# Reshaping a nanobody against a ureidoglycine aminohydrolase cupin protein

The target was an (S)-ureidoglycine aminohydrolase cupin domain-containing protein from Pseudomonadota, and the binder was a 121-residue nanobody. Every structure and outcome here is a computational prediction, untested by experiment.

Target sequence: MTIQKFADVTTAELPSLDLPGIDALMKDFATQGTSGAPITFGMFRMSSGEPLAYDYEFDEYKLVLEGEIDVKDESGTTTTFTTGDVIQFAKGDKVVFSSASTGLAFYVAQR

Starting design: QVQLQESGGGLVQAGGSLRLSCAASRSNLGGFRFNWYRQPPGMQRELVATIGAFGSTDYADSVKGRFTISRDRARNTVYLQMNSLKPEDTGVYYCNAYPDFYAESEREDYWGQGTQVTVSS

Folding the sequences together gives this model.
């Protein structure tokens, strides 16, 4: 069987990254693919608090489903993404996530 | 602060097996990668195996096919299964936790105190 449903992903309870002062929640729901080219989808929520830094080792897209997520790149430029916006990340990107309030994103990553 | 406790080291004959454990003191280390390093007698510490925050694994060429790193998130424990052991695998094995997700102002890794593995010929 090649079709599988993952119900209610957008309302699922997400575990905390458990970093002091940082309000970030994330869950990978499924990984498929083989031979060094896996694909994973999940949900990420960034809320107000201390910013969250991450160094990408894979390509990823995030689609913002609600609210706002700010992303600062290595140049120091911060871009705000809101509902309907897609964020492209490439392997090697060093980014800092933040939000003035809260933002929820679906992501698909090559990992 | 994260505390790491290694266990499972010991004396074993060549060809034998050992499983090392690294128990972590904090319950949610989902944003951390875990590394096993070893320090052979009189030599520098070297990376043996790594398991990333998202489950990807990598190994030193000298141990590929013989060693397997794994992670039990429920028990906050990382394992190194070491099969077909050779005398050159002798050394002190260290567990290391390195944050893949971090605070911009602070990025700090953590080390265990090490466990001795001795492989006799």
């Amino acid at each position: 069987m090649t079709i599988q449903k993952f119900a209610d992903v957008t309302t699922a309870e997400l575990p905390s990254l458990d970093l002091p002062g940082i309000d970030a929640l994330m869950k990978d729901f499924a990984t498929q693919g083989t031979s060094g080219a896996p694909i994973t989808f999940g949900m990420f929520r960034m809320s107000s608090g201390e910013p969250l830094a991450y160094d990408y080792e894979f390509d990823e897209y995030k689609l913002v489903l609600e609210g706002e997520i700010d992303v600062k790149d290595e140049s120091g430029t911060t871009t705000t993404f809101t509902t309907g916006d897609v964020i492209q990340f490439a392997k090697g990107d060093k980014v800092v996530f933040s939000s003035a309030s809260t933002g929820l994103a679906f992501y698909v990553a090559q990992r | 602060q994260v505390q790491l406790q290694e266990s499972g080291g010991g004396l074993v004959q060549a060809g034998g097996s050992l499983r090392l454990s690294c128990a972590a003191s904090r319950s949610n280390l989902g944003g951390f990668r875990f590394n096993w390093y070893r320090q052979p007698p009189g030599m520098q510490r070297e990376l043996v195996a790594t398991i990333g925050a998202f489950g990807s694994t990598d190994y030193a060429d000298s141990v590929k096919g013989r060693f397997t790193i794994s992670r039990d998130r429920a028990r906050n424990t990382v394992y190194l299964q070491m099969n077909s052991l050779k005398p050159e695998d002798t050394g002190v094995y260290y567990c290391n936790a390195y944050p893949d997700f971090y605070a911009e102002s602070e990025r700090e890794d953590y080390w265990g105190q090490g466990t001795q593995v001795t492989v006799s010929s």

Numbering is sequential along each chain, rather than by an antibody scheme, and all mutations are in the binder.

The starting design engaged the target with all three CDRs. In CDR1, R26 and N28 held the target loop around S16 and D18, while R33 formed a salt bridge with target E57. CDR2's F54 lay against target M26, Y54, F58 and R111.

In CDR3, F101 packed against target L17, M26, L52 and Y54. Binder Y102 paired backbones with target A53, in a strand, and hydrogen-bonded to target D55. Further along, E104 and R107 formed salt bridges with target K72 and D55, respectively.

## 1. Y102P, A103P, E104Q

Computed binding went down with these CDR3 mutations, and the design could not be placed reliably. Proline lacks a backbone NH and may have disturbed Y102's pairing with target A53, while glutamine lacks the charge E104 offered target K72.

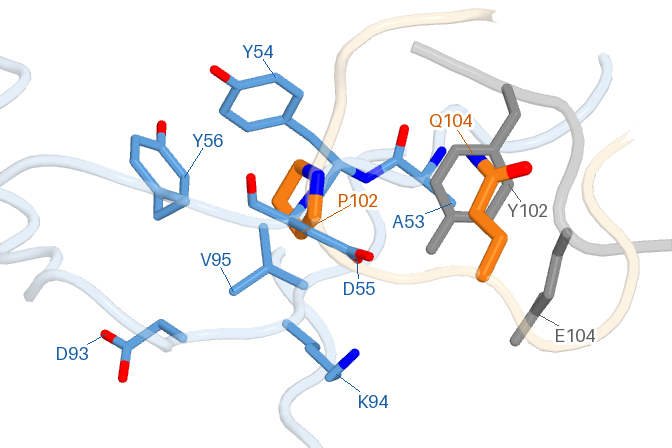
Y102P and E104Q overlaid on the earlier pose near target A53 and D55, with old side chains gray, new ones orange and target residues blue. Here and below, any dashes link polar atoms that lie close in one sampled model; the discussion ignores those that don't recur across predictions.

## 2. F101A, Y102R, A103G

Predicted affinity was far lower with F101A, Y102R and A103G, and no dependable pose emerged. The design gave up the rings that had covered target L17, M26, A53 and D55, and glycine may have loosened the loop.

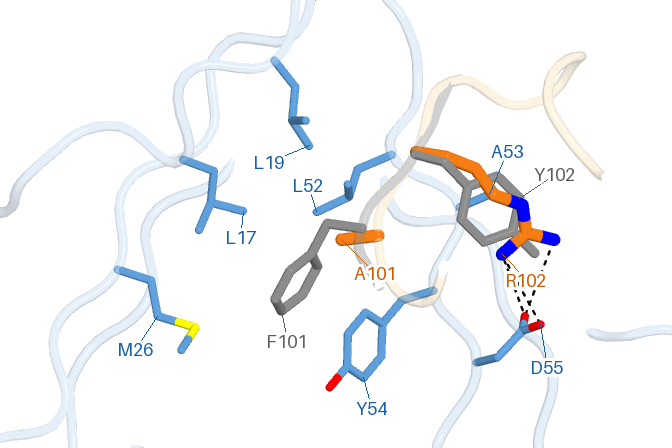
F101A and Y102R beside target L17, M26, A53 and D55.

## 3. R26N, R107T

Replacing these arginines was predicted to impair binding severely, and the binder's position became uncertain. R26 in CDR1 had paired with target D18, and R107 in CDR3 with target D55. Short, neutral side chains cannot supply those salt bridges, though either loss might have dominated.

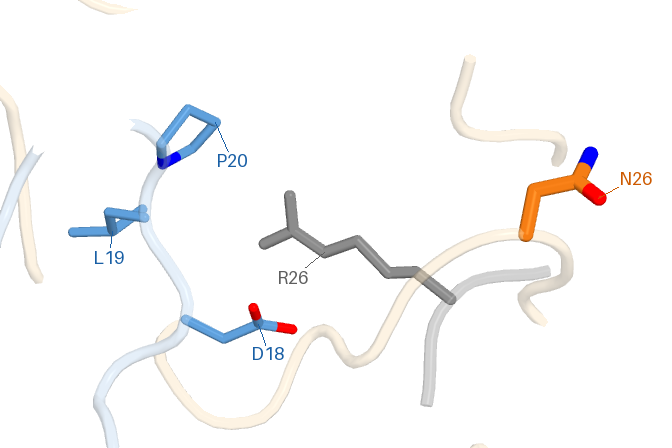
R26N overlaid on the earlier pose near target D18, L19 and P20.

## 4. D100S, F101L

This CDR3 pair was expected to reduce affinity, and its pose was unresolved. D100 had only grazed target A53 through D55, whereas F101 had filled a hydrophobic patch. Leucine may have fitted that patch poorly, but no contacts could confirm it.

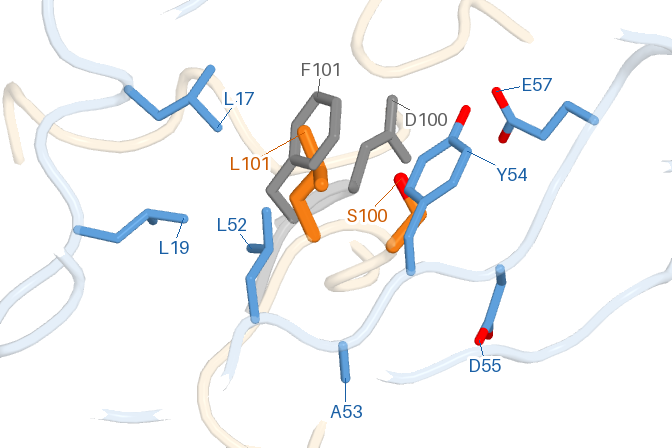
D100S and F101L near target L17, L52, Y54 and D55.

## 5. Y102D, A103Y

Computed binding fell sharply with Y102D and A103Y, leaving no trustworthy arrangement. Aspartate would put a negative charge where Y102 had hydrogen-bonded to target D55, plausibly causing repulsion. Position 103, previously just brushing target I22 and P51, also became much bulkier.

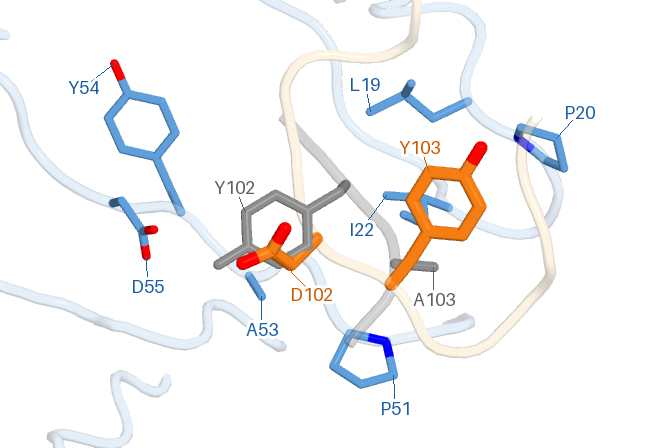
Y102D and A103Y near target I22, P51, A53 and D55.

## 6. Y102F, A103Y, R107Y

These aromatic substitutions were predicted to destabilize the complex. Binder F102 kept the backbone bond to target A53 but had no hydroxyl for target D55. Y103 reached target I22, and Y107 traded the D55 salt bridge for packing on target P20.

The binder also shifted, gaining hydrogen bonds to target L17 and E57 but losing E104's bridge to target K72. The new contacts apparently did not compensate, and the starting design remained the running best.

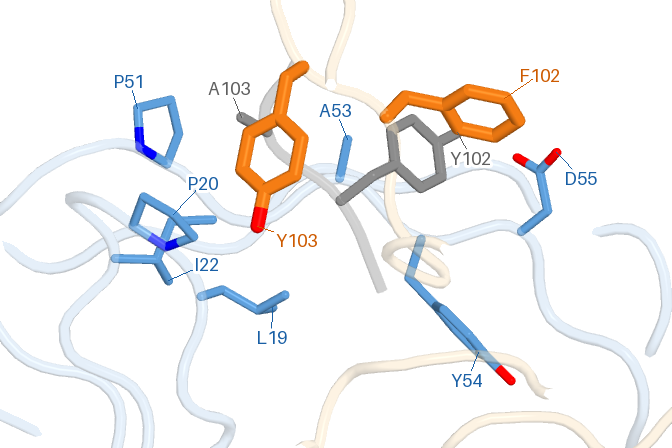
Y102F and A103Y beside target I22, A53 and D55.

## 7. D100V, F101M

Predicted affinity was higher with D100V and F101M, which were carried into the running best. Where D100 had made little contact, V100 paired backbones with target D55 and packed against target D55 and E57. Binder M101 kept phenylalanine's contacts with target L17 and Y54, but not M26 or L52.

Removing a carboxylate near acidic residues may have let CDR3 settle closer, although D100S had not helped alongside F101L. Elsewhere, binder A53 gained a backbone hydrogen bond to target E57, and R26 lost its bond to the target D18 backbone.

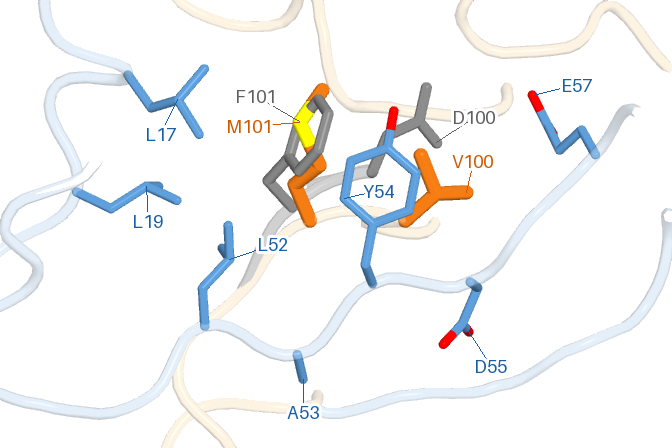
D100V and F101M against target L17, Y54, D55 and E57.

## 8. V100H, Y102V, E104M

This CDR3 combination was predicted to impair binding greatly, and no convincing placement was found. It altered both residues that paired backbones with the target strand, at D55 and A53, and removed the charge facing target K72. Any of these could have contributed.

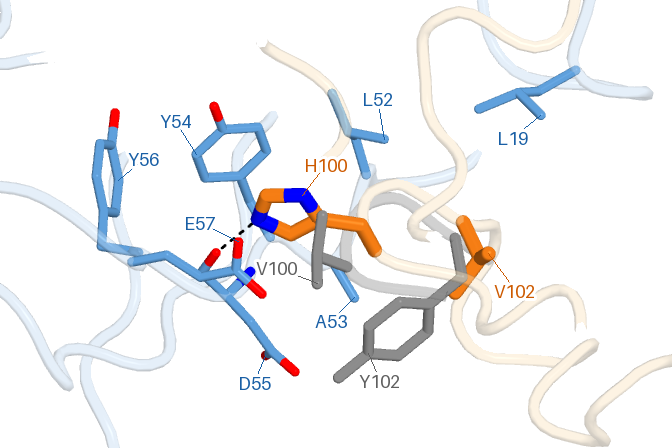
V100H and Y102V near target A53, D55 and E57.

## 9. F54Y, V100I

Computed binding was essentially unchanged by F54Y and V100I, so neither was kept. The CDR2 tyrosine packed on target F58 and R111 as phenylalanine had. Isoleucine preserved the backbone bond to target D55 and the packing on target E57, consistent with a conservative exchange.

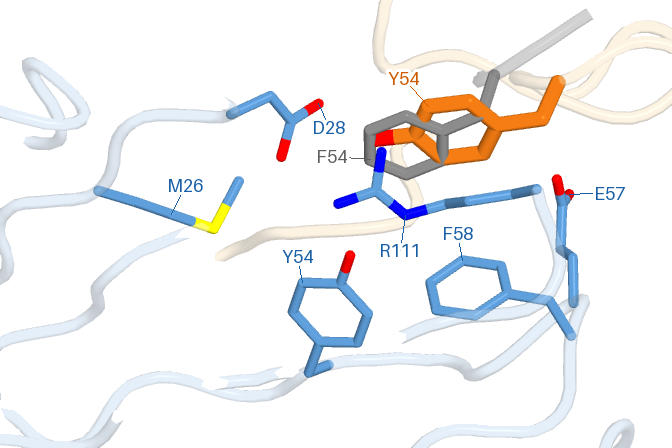
F54Y beside target F58 and R111.

## 10. L29G, G31W, A103V

L29G, G31W and A103V were predicted to stabilize the complex, and all entered the running best. Neither CDR1 position had touched the target consistently before. Now W31 packed against target L17, L19 and M26 and hydrogen-bonded to the L17 backbone, while G29 lay lightly against the same loop.

In CDR3, V103 turned a glancing contact with target I22 into packing, and M101 reached target M26. Better burial of this hydrophobic surface was a likely explanation, though no mutation was isolated.

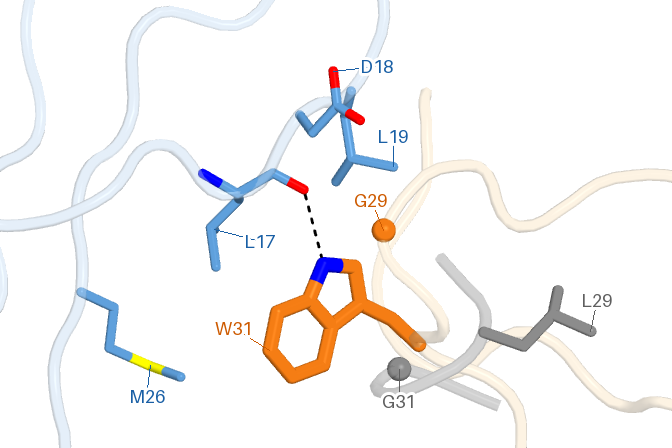
L29G and G31W beside target L17, D18, L19 and M26.

## 11. N28H, Y98V

Computed binding went up with N28H and Y98V, giving a new running best. Binder N28 had by now only skimmed target D18 through P20. Histidine hydrogen-bonded to target D18, and the neighboring G29 backbone gained bonds to that aspartate too.

At the base of CDR3, valine gave up Y98's hydrogen bonds to target D55 and K94 and made no lasting contact. The closer CDR1 fit may have outweighed that loss.

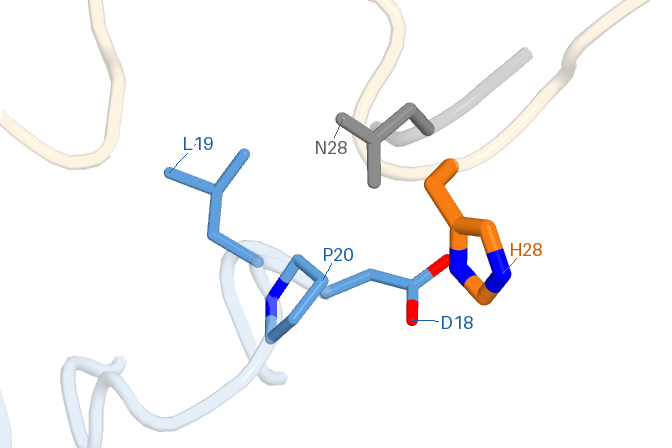
N28H beside target D18, L19 and P20.

## 12. F54Y, V103T

Together, F54Y and V103T were expected to reduce affinity. The binder's tyrosine kept its packing and added a hydrogen bond to target Y54, while T103 still touched target I22. However, G29 lost a bond to target D18, and W31 left target L19. Since F54Y had appeared in a neutral design, polar threonine against isoleucine was a tentative suspect.

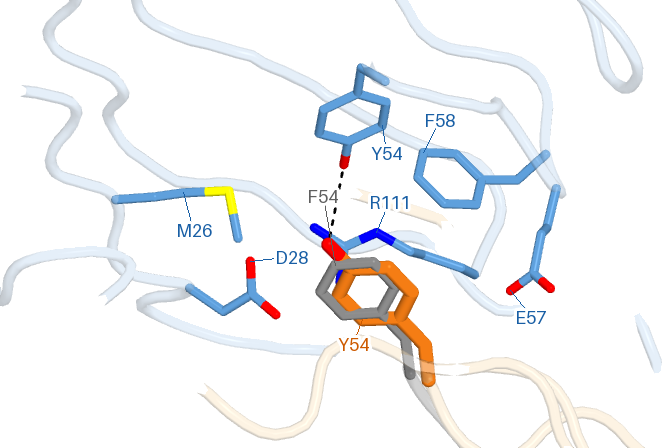
F54Y among target M26, Y54, F58 and R111.

## 13. V100A, Y102Q

Predicted affinity was much lower with V100A and Y102Q. The backbone bonds to the target strand survived, but A100 no longer packed on target E57. Binder Q102 lost tyrosine's packing on target A53 and D55, along with its hydrogen bond to D55. Backbone pairing alone therefore seemed insufficient.

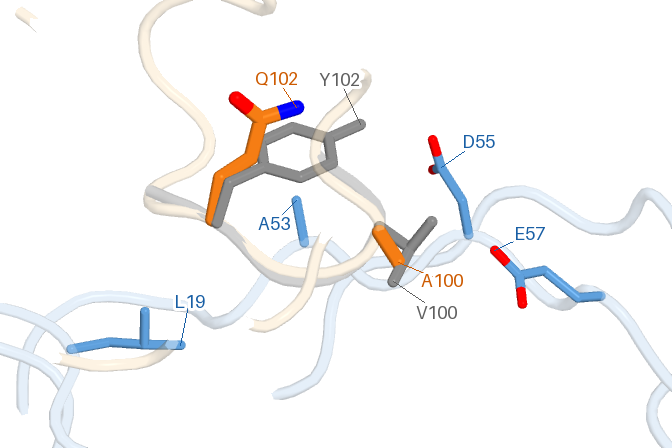
V100A and Y102Q near target A53, D55 and E57.

## 14. F54E, V103Y

F54E with V103Y was predicted to destabilize the complex substantially. Glutamate lost the ring's contacts with target M26 and F58 and brought negative charge close to target E57. Binder Y103 extended from target I22 to L19 and P20, hydrogen-bonding to the P20 backbone. Meanwhile G29 and W31 lost their hydrogen bonds to that loop, perhaps through crowding.

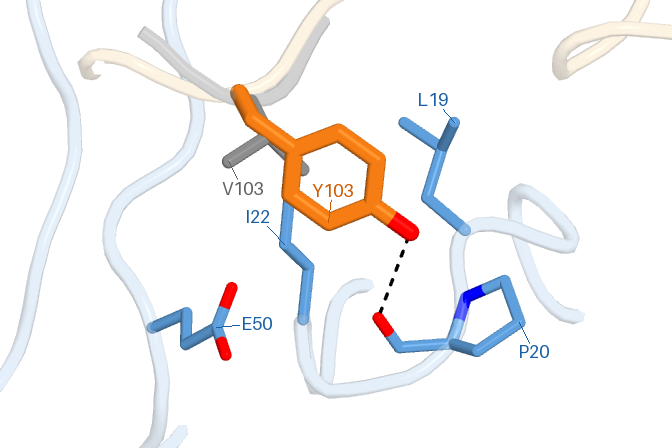
V103Y against target L19, P20 and I22.

## 15. F54V, Y102L

Computed binding dropped steeply with F54V and Y102L. In CDR2, valine kept target F58 and R111 but fell short of M26. Binder L102 held target A53 but lost D55. G29 and W31 again lost their hydrogen bonds to the target loop, suggesting that shrinking these aromatics disturbed the wider interface.

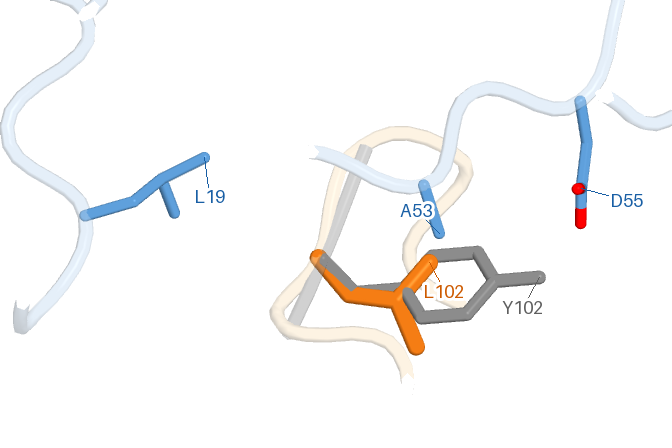
Y102L near target L19, A53 and D55.

## 16. F54R, Y102F

This pair was expected to reduce affinity greatly. Binder R54 gained a salt bridge with target D28, but abandoned target M26 and F58 and sat near the like charge of target R111. Binder F102 retained tyrosine's packing without its hydrogen bond to target D55. The new bridge seemed poor compensation for these losses.

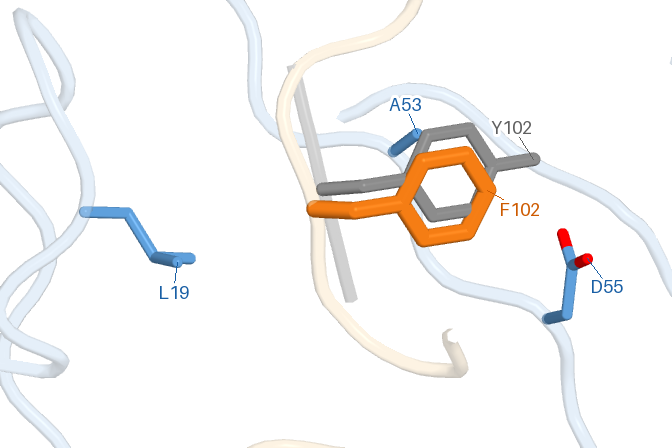
Y102F near target L19, A53 and D55.

## 17. G29V, E104G

G29V and E104G were predicted to impair binding. Valine lost glycine's backbone bonds to target D18, possibly because a branched residue could not adopt the same CDR1 conformation. In CDR3, G104 forfeited the salt bridge to target K72 and merely brushed target P51 and A53.

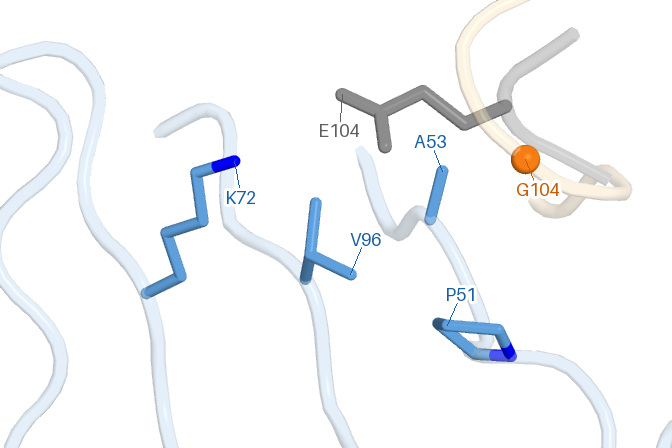
E104G near target P51, A53 and K72.

## 18. Y102F, E104W, R107S

Predicted affinity was lower with these CDR3 mutations. F102 lacked the hydroxyl bond to target D55, and S107 lost the salt bridge to it, while also removing a like charge near target K94. Binder W104 exchanged the bridge to target K72 for packing on target P51 and V96, which apparently could not replace the polar contacts.

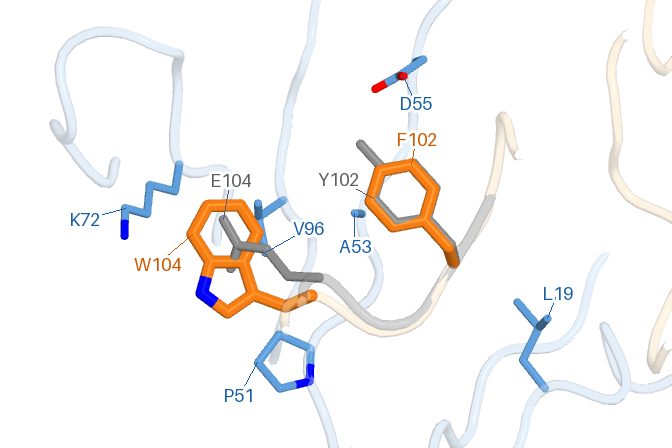
Y102F and E104W near target P51, D55, K72 and V96.

## The final design and what the target favors

Design 11 was the best overall, carrying N28H, L29G, G31W, Y98V, D100V, F101M and A103V. Its interface was confidently modelled, and its predicted binding was far better than the start's.

Final design: QVQLQESGGGLVQAGGSLRLSCAASRSHGGWFRFNWYRQPPGMQRELVATIGAFGSTDYADSVKGRFTISRDRARNTVYLQMNSLKPEDTGVYYCNAVPVMYVESEREDYWGQGTQVTVSS

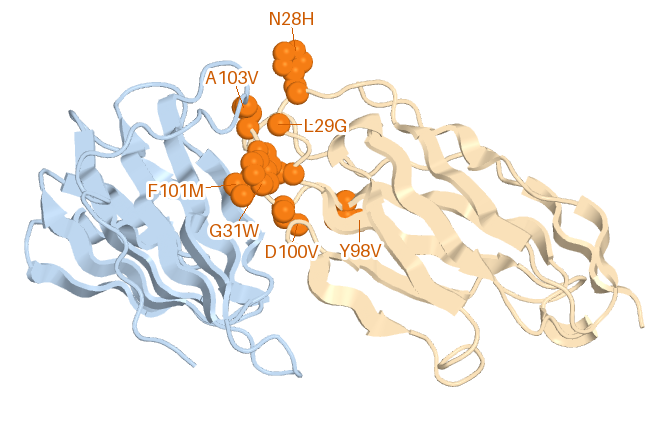
The final complex, with the target pale blue, the binder pale orange and mutated side chains as orange spheres.

The predictions favor a CDR3 that pairs backbones with target A53 and D55, with valine or isoleucine at binder position 100 and tyrosine at 102. Every design replacing Y102 lost predicted affinity, though always alongside other mutations. The hydrophobic surface of target L17, L19, I22, M26, Y54 and F58 suited binder W31, F54, M101 and V103.

Around that core, the favored binder offers H28 and the G29 backbone to target D18, R33 to target E57, E104 to target K72, and R107 to target D55. The predictions argue against charged or small residues at binder position 54, acidic or bulky polar residues beside the target's D55 and E57, and gaining local contacts at the expense of salt bridges or CDR1's hold on the target loop.